# Editing a minibinder against RNA polymerase subunit sigma-24

The target was RNA polymerase subunit sigma-24 from Cytophagales.

Target sequence: MQAAQNDLIIWKQMISGDEKSLGKLMHLYYTALLGYGYKFVKNDDFLKDCIQDLFIDIWNKRARLAIPDSIKAYLFVSLKRRIERNISREPYTEELADRLFPHVEFSPEWWLIREESVALKTRNMADLLNSLPKRQREVVYLKYYEEMSREEISMVLSITPQTVSNLLQLAYAYLRKHWKTSAIGLLLLLLS

Starting minibinder: MKLTEEEIIELVKAFGQIGKLEFKFQVAFEKNGDELTPETIQLLADIKEYLEKFIEVIERNEQ

Computed backbone of the complex, before any changes:
Amino acid sequence: MQAAQNDLIIWKQMISGDEKSLGKLMHLYYTALLGYGYKFVKNDDFLKDCIQDLFIDIWNKRARLAIPDSIKAYLFVSLKRRIERNISREPYTEELADRLFPHVEFSPEWWLIREESVALKTRNMADLLNSLPKRQREVVYLKYYEEMSREEISMVLSITPQTVSNLLQLAYAYLRKHWKTSAIGLLLLLLS
Amino acid sequence: MKLTEEEIIELVKAFGQIGKLEFKFQVAFEKNGDELTPETIQLLADIKEYLEKFIEVIERNEQ
Repeated sequence: MQAAQNDLIIWKQMISGDEKSLGKLMHLYYTALLGYGYKFVKNDDFLKDCIQDLFIDIWNKRARLAIPDSIKAYLFVSLKRRIERNISREPYTEELADRLFPHVEFSPEWWLIREESVALKTRNMADLLNSLPKRQREVVYLKYYEEMSREEISMVLSITPQTVSNLLQLAYAYLRKHWKTSAIGLLLLLLS
Repeated sequence: MKLTEEEIIELVKAFGQIGKLEFKFQVAFEKNGDELTPETIQLLADIKEYLEKFIEVIERNEQ
């Protein structure tokens, strides 16, 4: 609630012509937009251009922009649409990324988290989440990675809030059913 | 031992935060020439906290 009110203040300042407020919005959302964009295309330069163009467009249109119900959802919808419009111009575009929940990498900078059982449990959760049907995966991603409300997810995916709730319920039921099986199956593979 | 709906939500929420923070770490780490900064050290500490929550829920249910 407090963060949403701060973003609204920054948005209002930006549409009033405060260029520093545009910069604040870019800093606040850049990493989230980049992460979301990677779910559709694995091309750094393309995504960075899309994000840059998105904010240039917002600045140029600022006098005519309404105050959105959710700035985050507005930016995500806008980025998705820009990606969709421009992706056909790529000489070769790989299929949209099919893994929304990457495995946690235990690199040298993660030396504090070196237990093999932690790696296996996090890998098991990632695999289980990626096994969800596509729409359920999308809703779970937006709710828990991006911390979006039901209404924000509804805006981003162009589905009703009731459909968001239904998809979450289905996802929870699936995850509950398969969590124990996944852990047992992984253990059996390691012992075989 | 089956997890309750509340426990699955705890796991997915903790795992979601880990993934979000790991991506933030990756972006910040690469931007700073693959060197640790106070920001990236704090991100690692935050990731560790959520990992501990994630493991705690799992271990609570393995008894």

Every structure and binding outcome described here was computed, not measured.

## T4->A and V27->M

The outcome of T4->A with V27->M was a less stable predicted complex. Binder position 4, in a loop, only grazed target R176 with either side chain. On the binder's first helix, V27 had rested against target T31, whereas methionine lay against target L34. The longer chain may have suited that surface less well, though the two edits were not tested apart. The starting design remained the template, the best design so far and the basis for the next mutant.

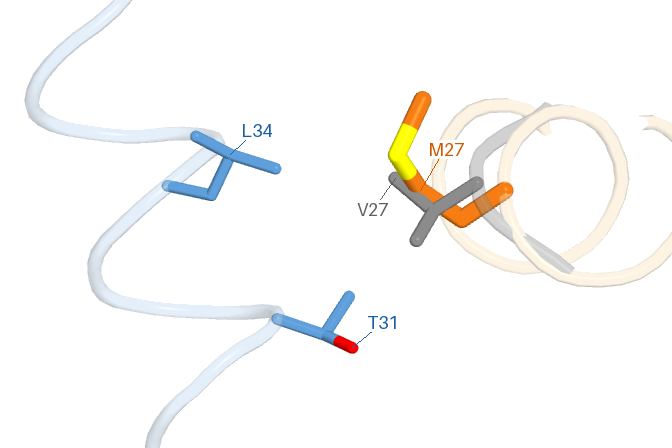
V27->M beside target T31 and L34, with the old side chain in gray, the new one in orange and target residues in blue. In every panel, a dashed line is a polar contact in that particular model; the text follows the consensus of the predictions, so the two can differ.

## E5->L and K48->T

Consider E5->L with K48->T, which tended to leave predicted binding alone. On the first helix, leucine kept the contact with target Y172 but lost glutamate's hydrogen bond to target Q169. Position 48, on the second helix, stayed marginal, while binder L44 gained a contact with target W110. The hydrogen bond was apparently dispensable or compensated for. Neither edit was kept.

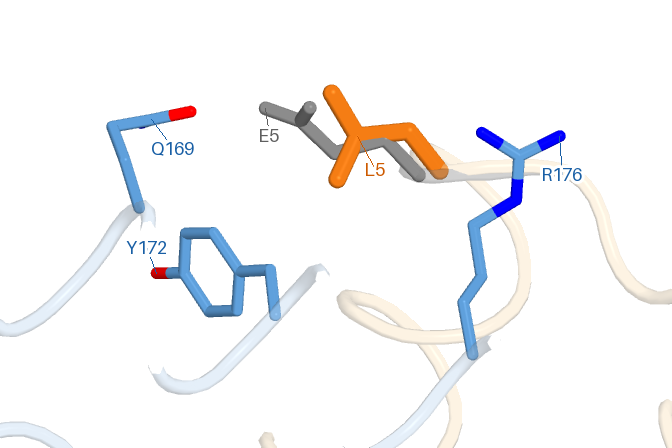
E5->L with target Q169, Y172 and R176.

## Q17->D and I47->W

The mutant carrying Q17->D and I47->W was expected to bind far more weakly than the template, and was dropped. On the first helix, Q17 had hydrogen-bonded to target E147 and the backbone of target Y144; I47, on the second, had no steady partner. The mutant could not be placed reliably, so repulsion between aspartate and target E147 was only a possible cause.

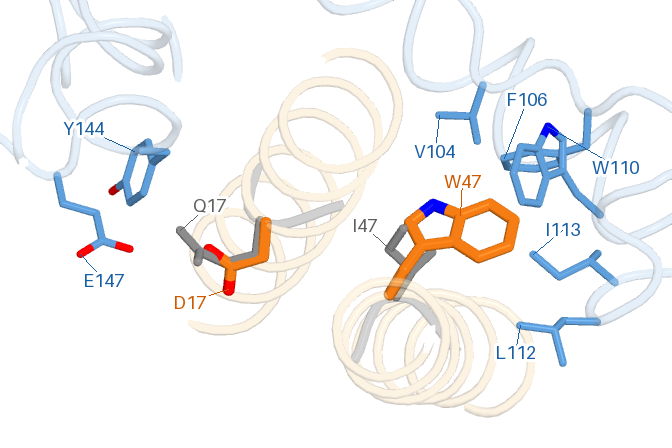
Q17->D and I47->W among target residues including F106, W110, Y144 and E147.

## L3->D and V12->Y

Judging by the prediction, L3->D with V12->Y probably impaired binding severely. Binder loop residue L3 had leaned on target W179, and first-helix V12 on target L129 and Y144. No dependable arrangement emerged for the mutant. Aspartate may have put a charge against a nonpolar surface, or the rigid tyrosine ring may not have fitted valine's space. The template stood.

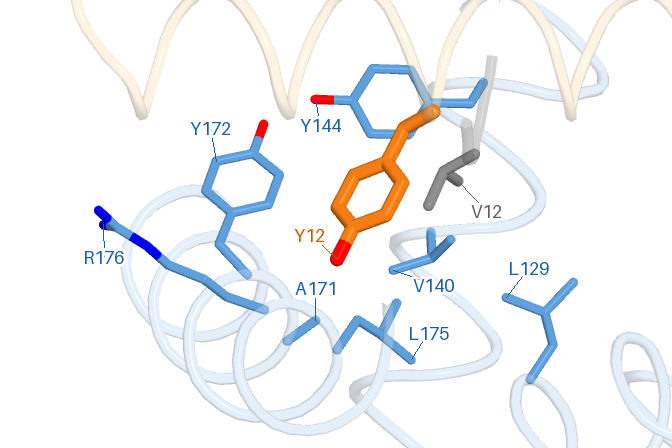
V12->Y with target L129, V140, Y144 and L175.

## M1->E and Q17->Y

Predicted binding with M1->E and Q17->Y worsened sharply. The binder's terminal M1 had made a backbone hydrogen bond to target K180, a kind of bond that need not depend on the side chain. Tyrosine may have been unable to reproduce Q17's bonds to target Y144 and E147, but the modelled complex was too uncertain to tell. Both edits were discarded.

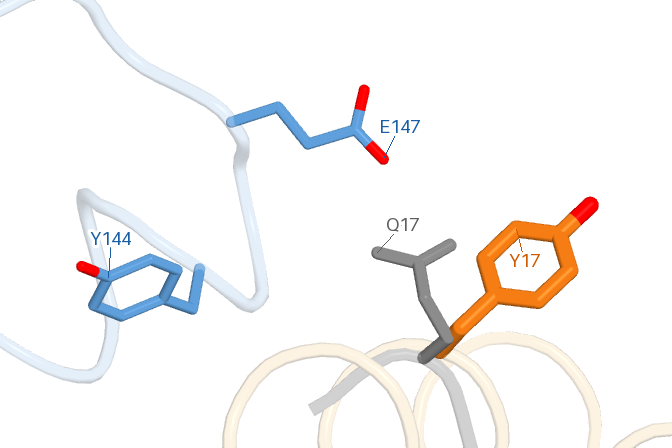
Q17->Y beside target Y144 and E147.

## I9->F and V12->I

Together, I9->F and V12->I greatly destabilized the predicted complex. These first-helix neighbours had shared target Y144, with I9 also meeting target Y172 and V12 meeting target L129. The new contacts could not be established. Since both edits preserved nonpolar character, shape was a likelier problem than polarity. The template was unchanged.

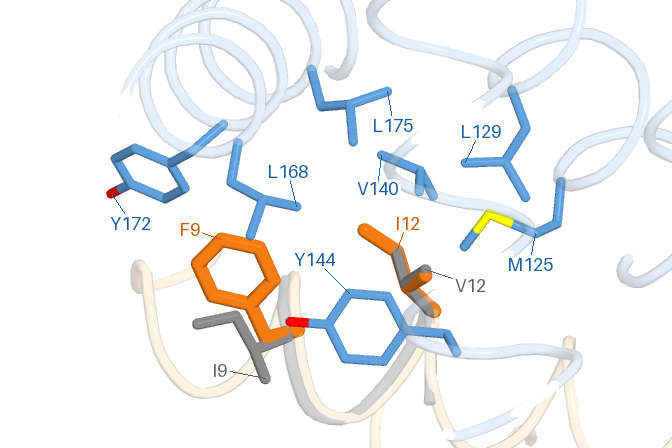
I9->F and V12->I among target L129, Y144, Y172 and nearby residues.

## K13->I and F54->R

Next came K13->I with F54->R, which tended to make computed binding much worse. First-helix K13 had lain against target Y144, while second-helix F54 had covered target K121, T122 and M125. The mutant had no trustworthy placement. Replacing an aromatic ring with a positive charge beside target K121 was a plausible liability, though K13->I could also have contributed. Neither edit went forward.

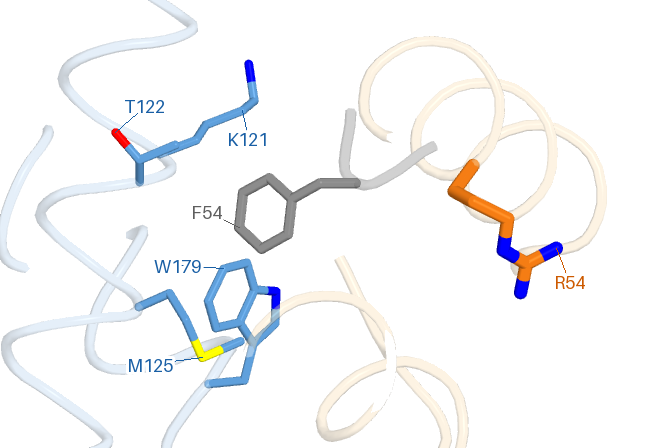
F54->R laid onto the template's pose, with target K121, T122, M125 and W179.

## I9->Q and F23->V

With I9->Q and F23->V, the binder was expected to hold the target much more weakly than the template did. F23, farther along the first helix, had spanned target T31, L34, G35 and Y38. Valine was perhaps too small for that patch, and glutamine too polar for I9's place against target Y144 and Y172. No reliable structure was available to check either idea, and the template stayed.

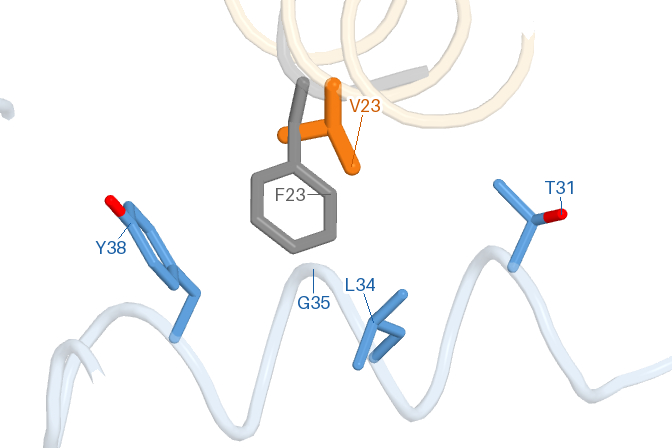
F23->V with target T31, L34, G35 and Y38.

## F15->L and G16->W

F15->L with G16->W probably did great harm to binding, according to the prediction. From the middle of the first helix, F15 had reached target V104, T122, M125, A126 and L129, while G16 had just brushed target Y144 and Y145. Leucine may have underfilled the first site, or tryptophan crowded the second, but the mutant's position on the target was unresolved. It was set aside.

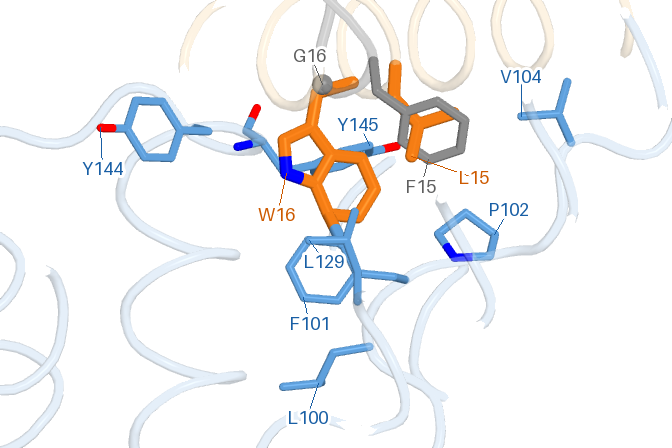
F15->L and G16->W among target residues including V104, L129, Y144 and Y145.

## K20->R and I55->R

Modelled binding with K20->R and I55->R worsened. On the first helix, R20 exchanged lysine's salt bridge with target E147 for a hydrogen bond to the backbone of target Y145. On the second, R55 lost isoleucine's contacts with target V118 and K121, and binder I58 came away from target W179. Either the lost packing or the lost salt bridge could have mattered. The template was retained.

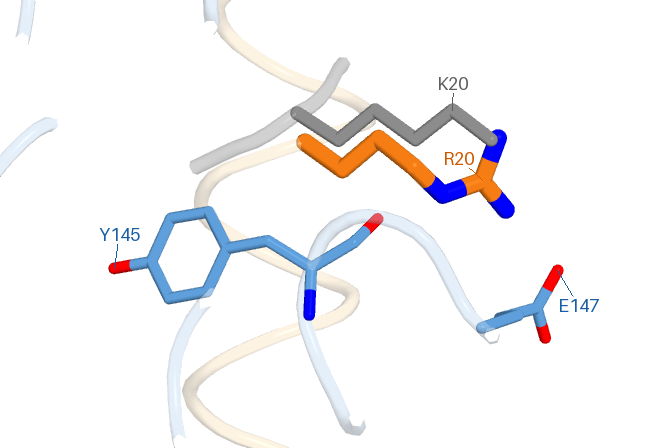
K20->R beside target Y145 and E147.

## I8->M and V12->M

The outcome of I8->M with V12->M was essentially unchanged predicted stability. On the first helix, M8 kept target L175 and R176 but lost Y172, while M12 added target M125 to L129 and Y144. Binder L44 gained target W110, but Q17 lost some of its contacts and L51 left target I113. Flexible methionine seemed able to adapt to both sites, without net benefit. Neither edit was adopted.

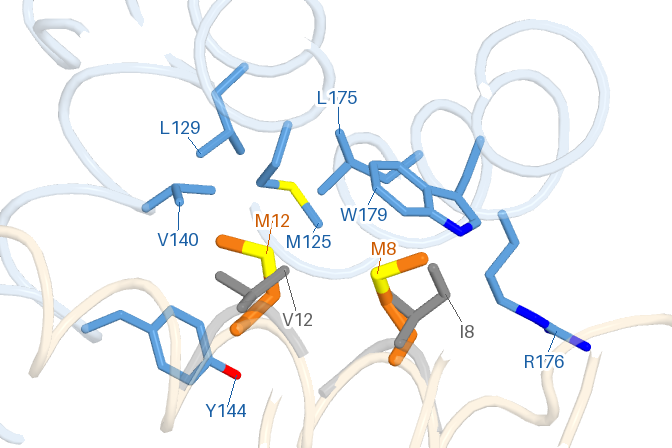
I8->M and V12->M with target M125, L129, Y144, L175 and R176.

## F23->M and E62->R

Consider F23->M with E62->R, which tended to weaken predicted binding greatly. M23 still met target T31, L34 and Y38, but not G35. Position 62, in the binder's tail, shifted its faint contact from target K121 to L191. Binder V27 gained target Y30, while Q17 lost its bond to target Y144 and its packing against E147. Those losses, or the missing flat ring, may have been responsible. The template stood.

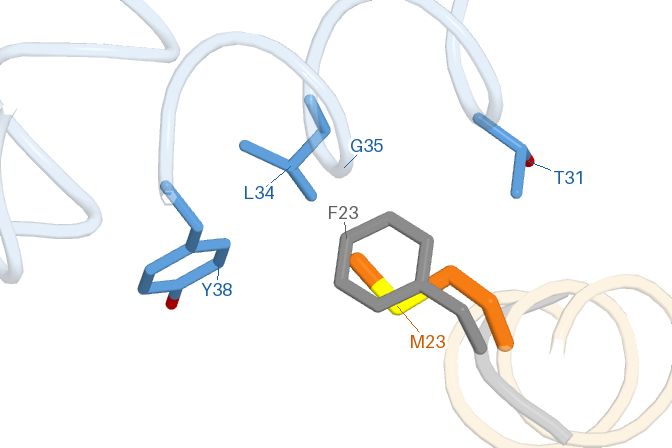
F23->M with target T31, L34, G35 and Y38.

## K2->H and E22->M

The K2->H and E22->M mutant was expected to bind far less tightly than the template. Both positions had been peripheral. Now loop residue H2 hydrogen-bonded to target R176, and first-helix M22 lay against target W110 and W111. Binder F15 and L44 also gained target W110 and L112, respectively. These added contacts did not explain the decline, and both edits were dropped.

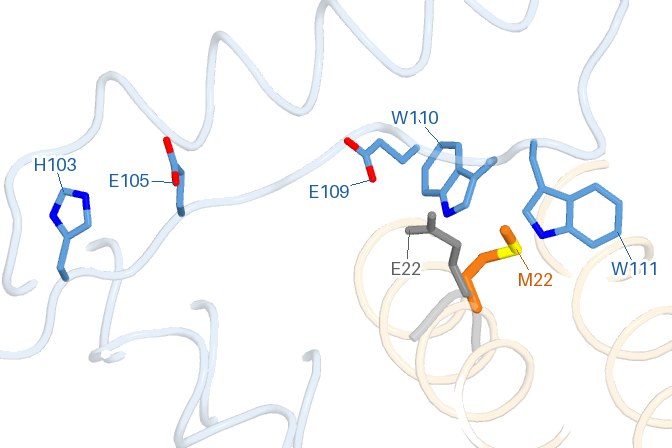
E22->M near target E105, W110 and W111.

## K20->I and L51->F

By the prediction, K20->I with L51->F probably impaired binding heavily. Isoleucine could not replace lysine's salt bridge with target E147, and phenylalanine may have been too bulky where second-helix L51 had met target I113 and V118. Without a credible model of the complex, both explanations stayed tentative. The template did not change.

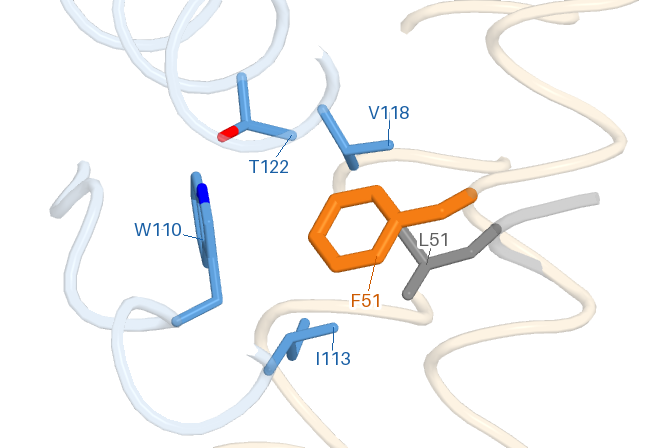
L51->F with target W110, I113, V118 and T122.

## L3->I and K20->R

Predicted binding with L3->I and K20->R improved. I3 preserved the backbone hydrogen bond to target R176 and the contact with W179, and now also nestled against R176. R20 kept the salt bridge with target E147 and no longer sat close to the like-charged target K72, though it left Y145. Binder L44 gained target W110, while L11 and L51 lost target M125 and I113, respectively.

Closer loop packing or reduced repulsion may have helped. The result also cast suspicion on I55->R in the earlier mutant containing R20, although K20->R was never tested alone. This mutant became the template.

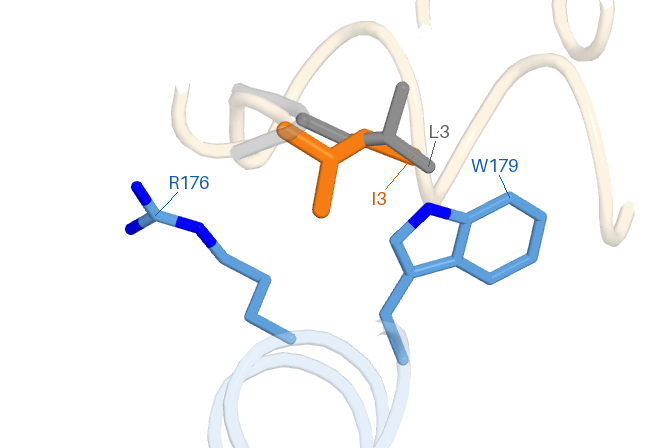
L3->I beside target R176 and W179.

## I8->S and F54->T

On the new template, I8->S with F54->T strongly destabilized the computed complex. I8 had touched target Y172, L175 and R176, and F54 had covered target K121, T122 and M125. Small polar side chains presumably stripped nonpolar surface from both helices at once, although their contacts could not be determined. Neither edit was kept.

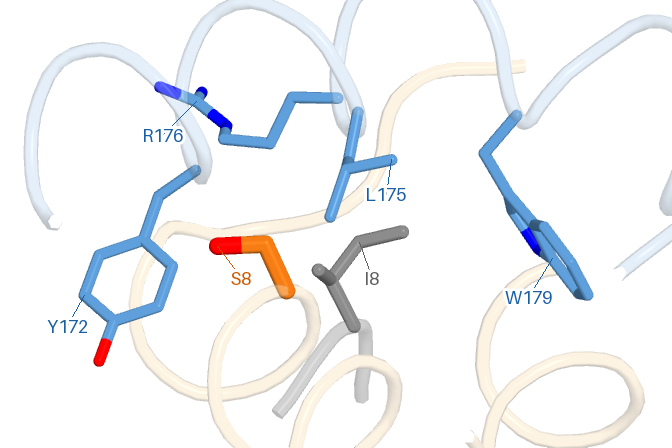
I8->S with target Y172, L175, R176 and W179.

## G19->L and F29->Y

Then came G19->L with F29->Y, which tended to improve predicted binding. G19 had only skimmed target Y145, whereas leucine reached target F101, P102, V104 and Y145. F29 had lacked a steady partner, whereas tyrosine settled against target W110. Both first-helix edits appeared to engage underused nonpolar surface, so neither could take sole credit. Both were carried into the template.

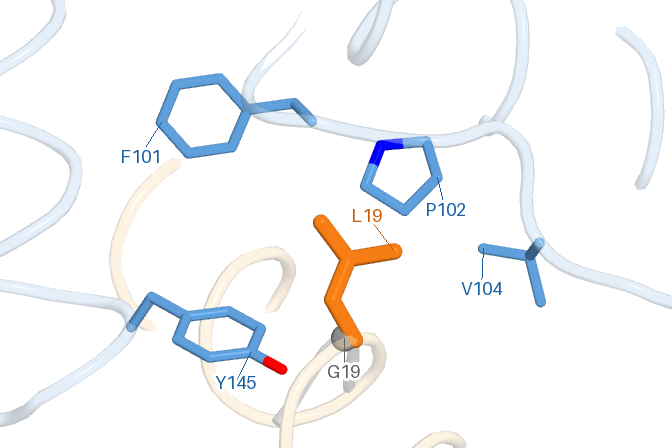
G19->L among target F101, P102, V104 and Y145.

## E7->D and I8->M

The mutant with E7->D and I8->M was expected to bind about as tightly as the template. First-helix position 7 had no lasting target contact either way. M8 traded target Y172 for W179 while keeping L175 and R176, and binder E5 gained a contact with target R176. Methionine again looked like an even exchange for isoleucine, and the template was left as it was.

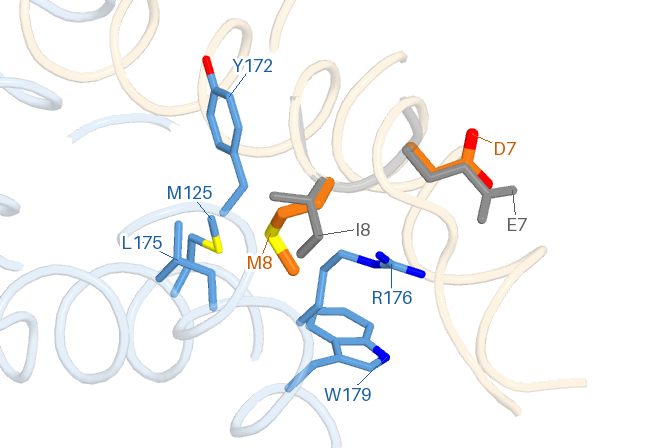
E7->D and I8->M with target Y172, L175, R176 and W179.

## The final design and what the predictions favored

The best design carried L3->I, G19->L, K20->R and F29->Y. It was predicted to bind far better than the starting design, with a confidently modelled interface.

Final sequence: MKITEEEIIELVKAFGQILRLEFKFQVAYEKNGDELTPETIQLLADIKEYLEKFIEVIERNEQ

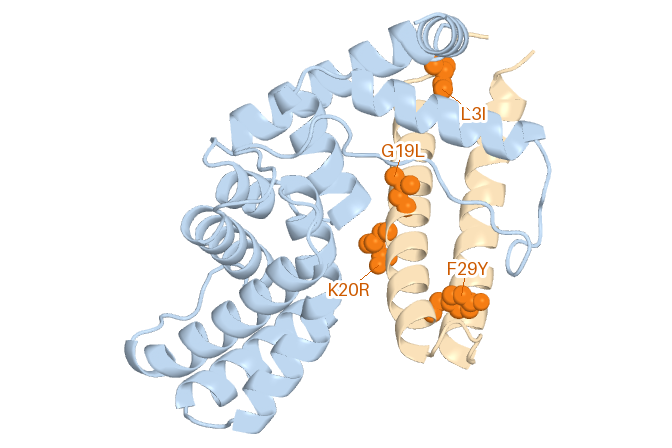
The whole final complex, with the target in pale blue, the binder in pale orange and side chains that differ from the start as orange spheres.

The predictions favored a broad nonpolar face built from both binder helices. Phenylalanines sat at binder position 15 against target V104, M125 and L129, at 23 against target L34 and Y38, and at 54 against target K121 and M125. Aliphatic residues at binder positions 3, 8, 9, 12, 51 and 55 filled out this face, with methionine tolerated at 8 and 12. Binder L19 and Y29 together extended it across the target's loop residues F101, P102 and W110.

Around target E147, the favored chemistry was polar: glutamine at binder position 17, bonded to the backbone of target Y144, and a positive side chain at 20 for the salt bridge.

Because edits came in pairs, warnings about single positions remained inferences. The predictions argued against replacing the three phenylalanines or Q17, removing the charge at 20, putting polar or charged groups into the nonpolar face, and introducing aromatic rings at binder positions 9, 12, 16 or 51. They favored keeping the established packing and adding well-fitted side chains beside it, since extra contacts alone did not ensure better predicted binding.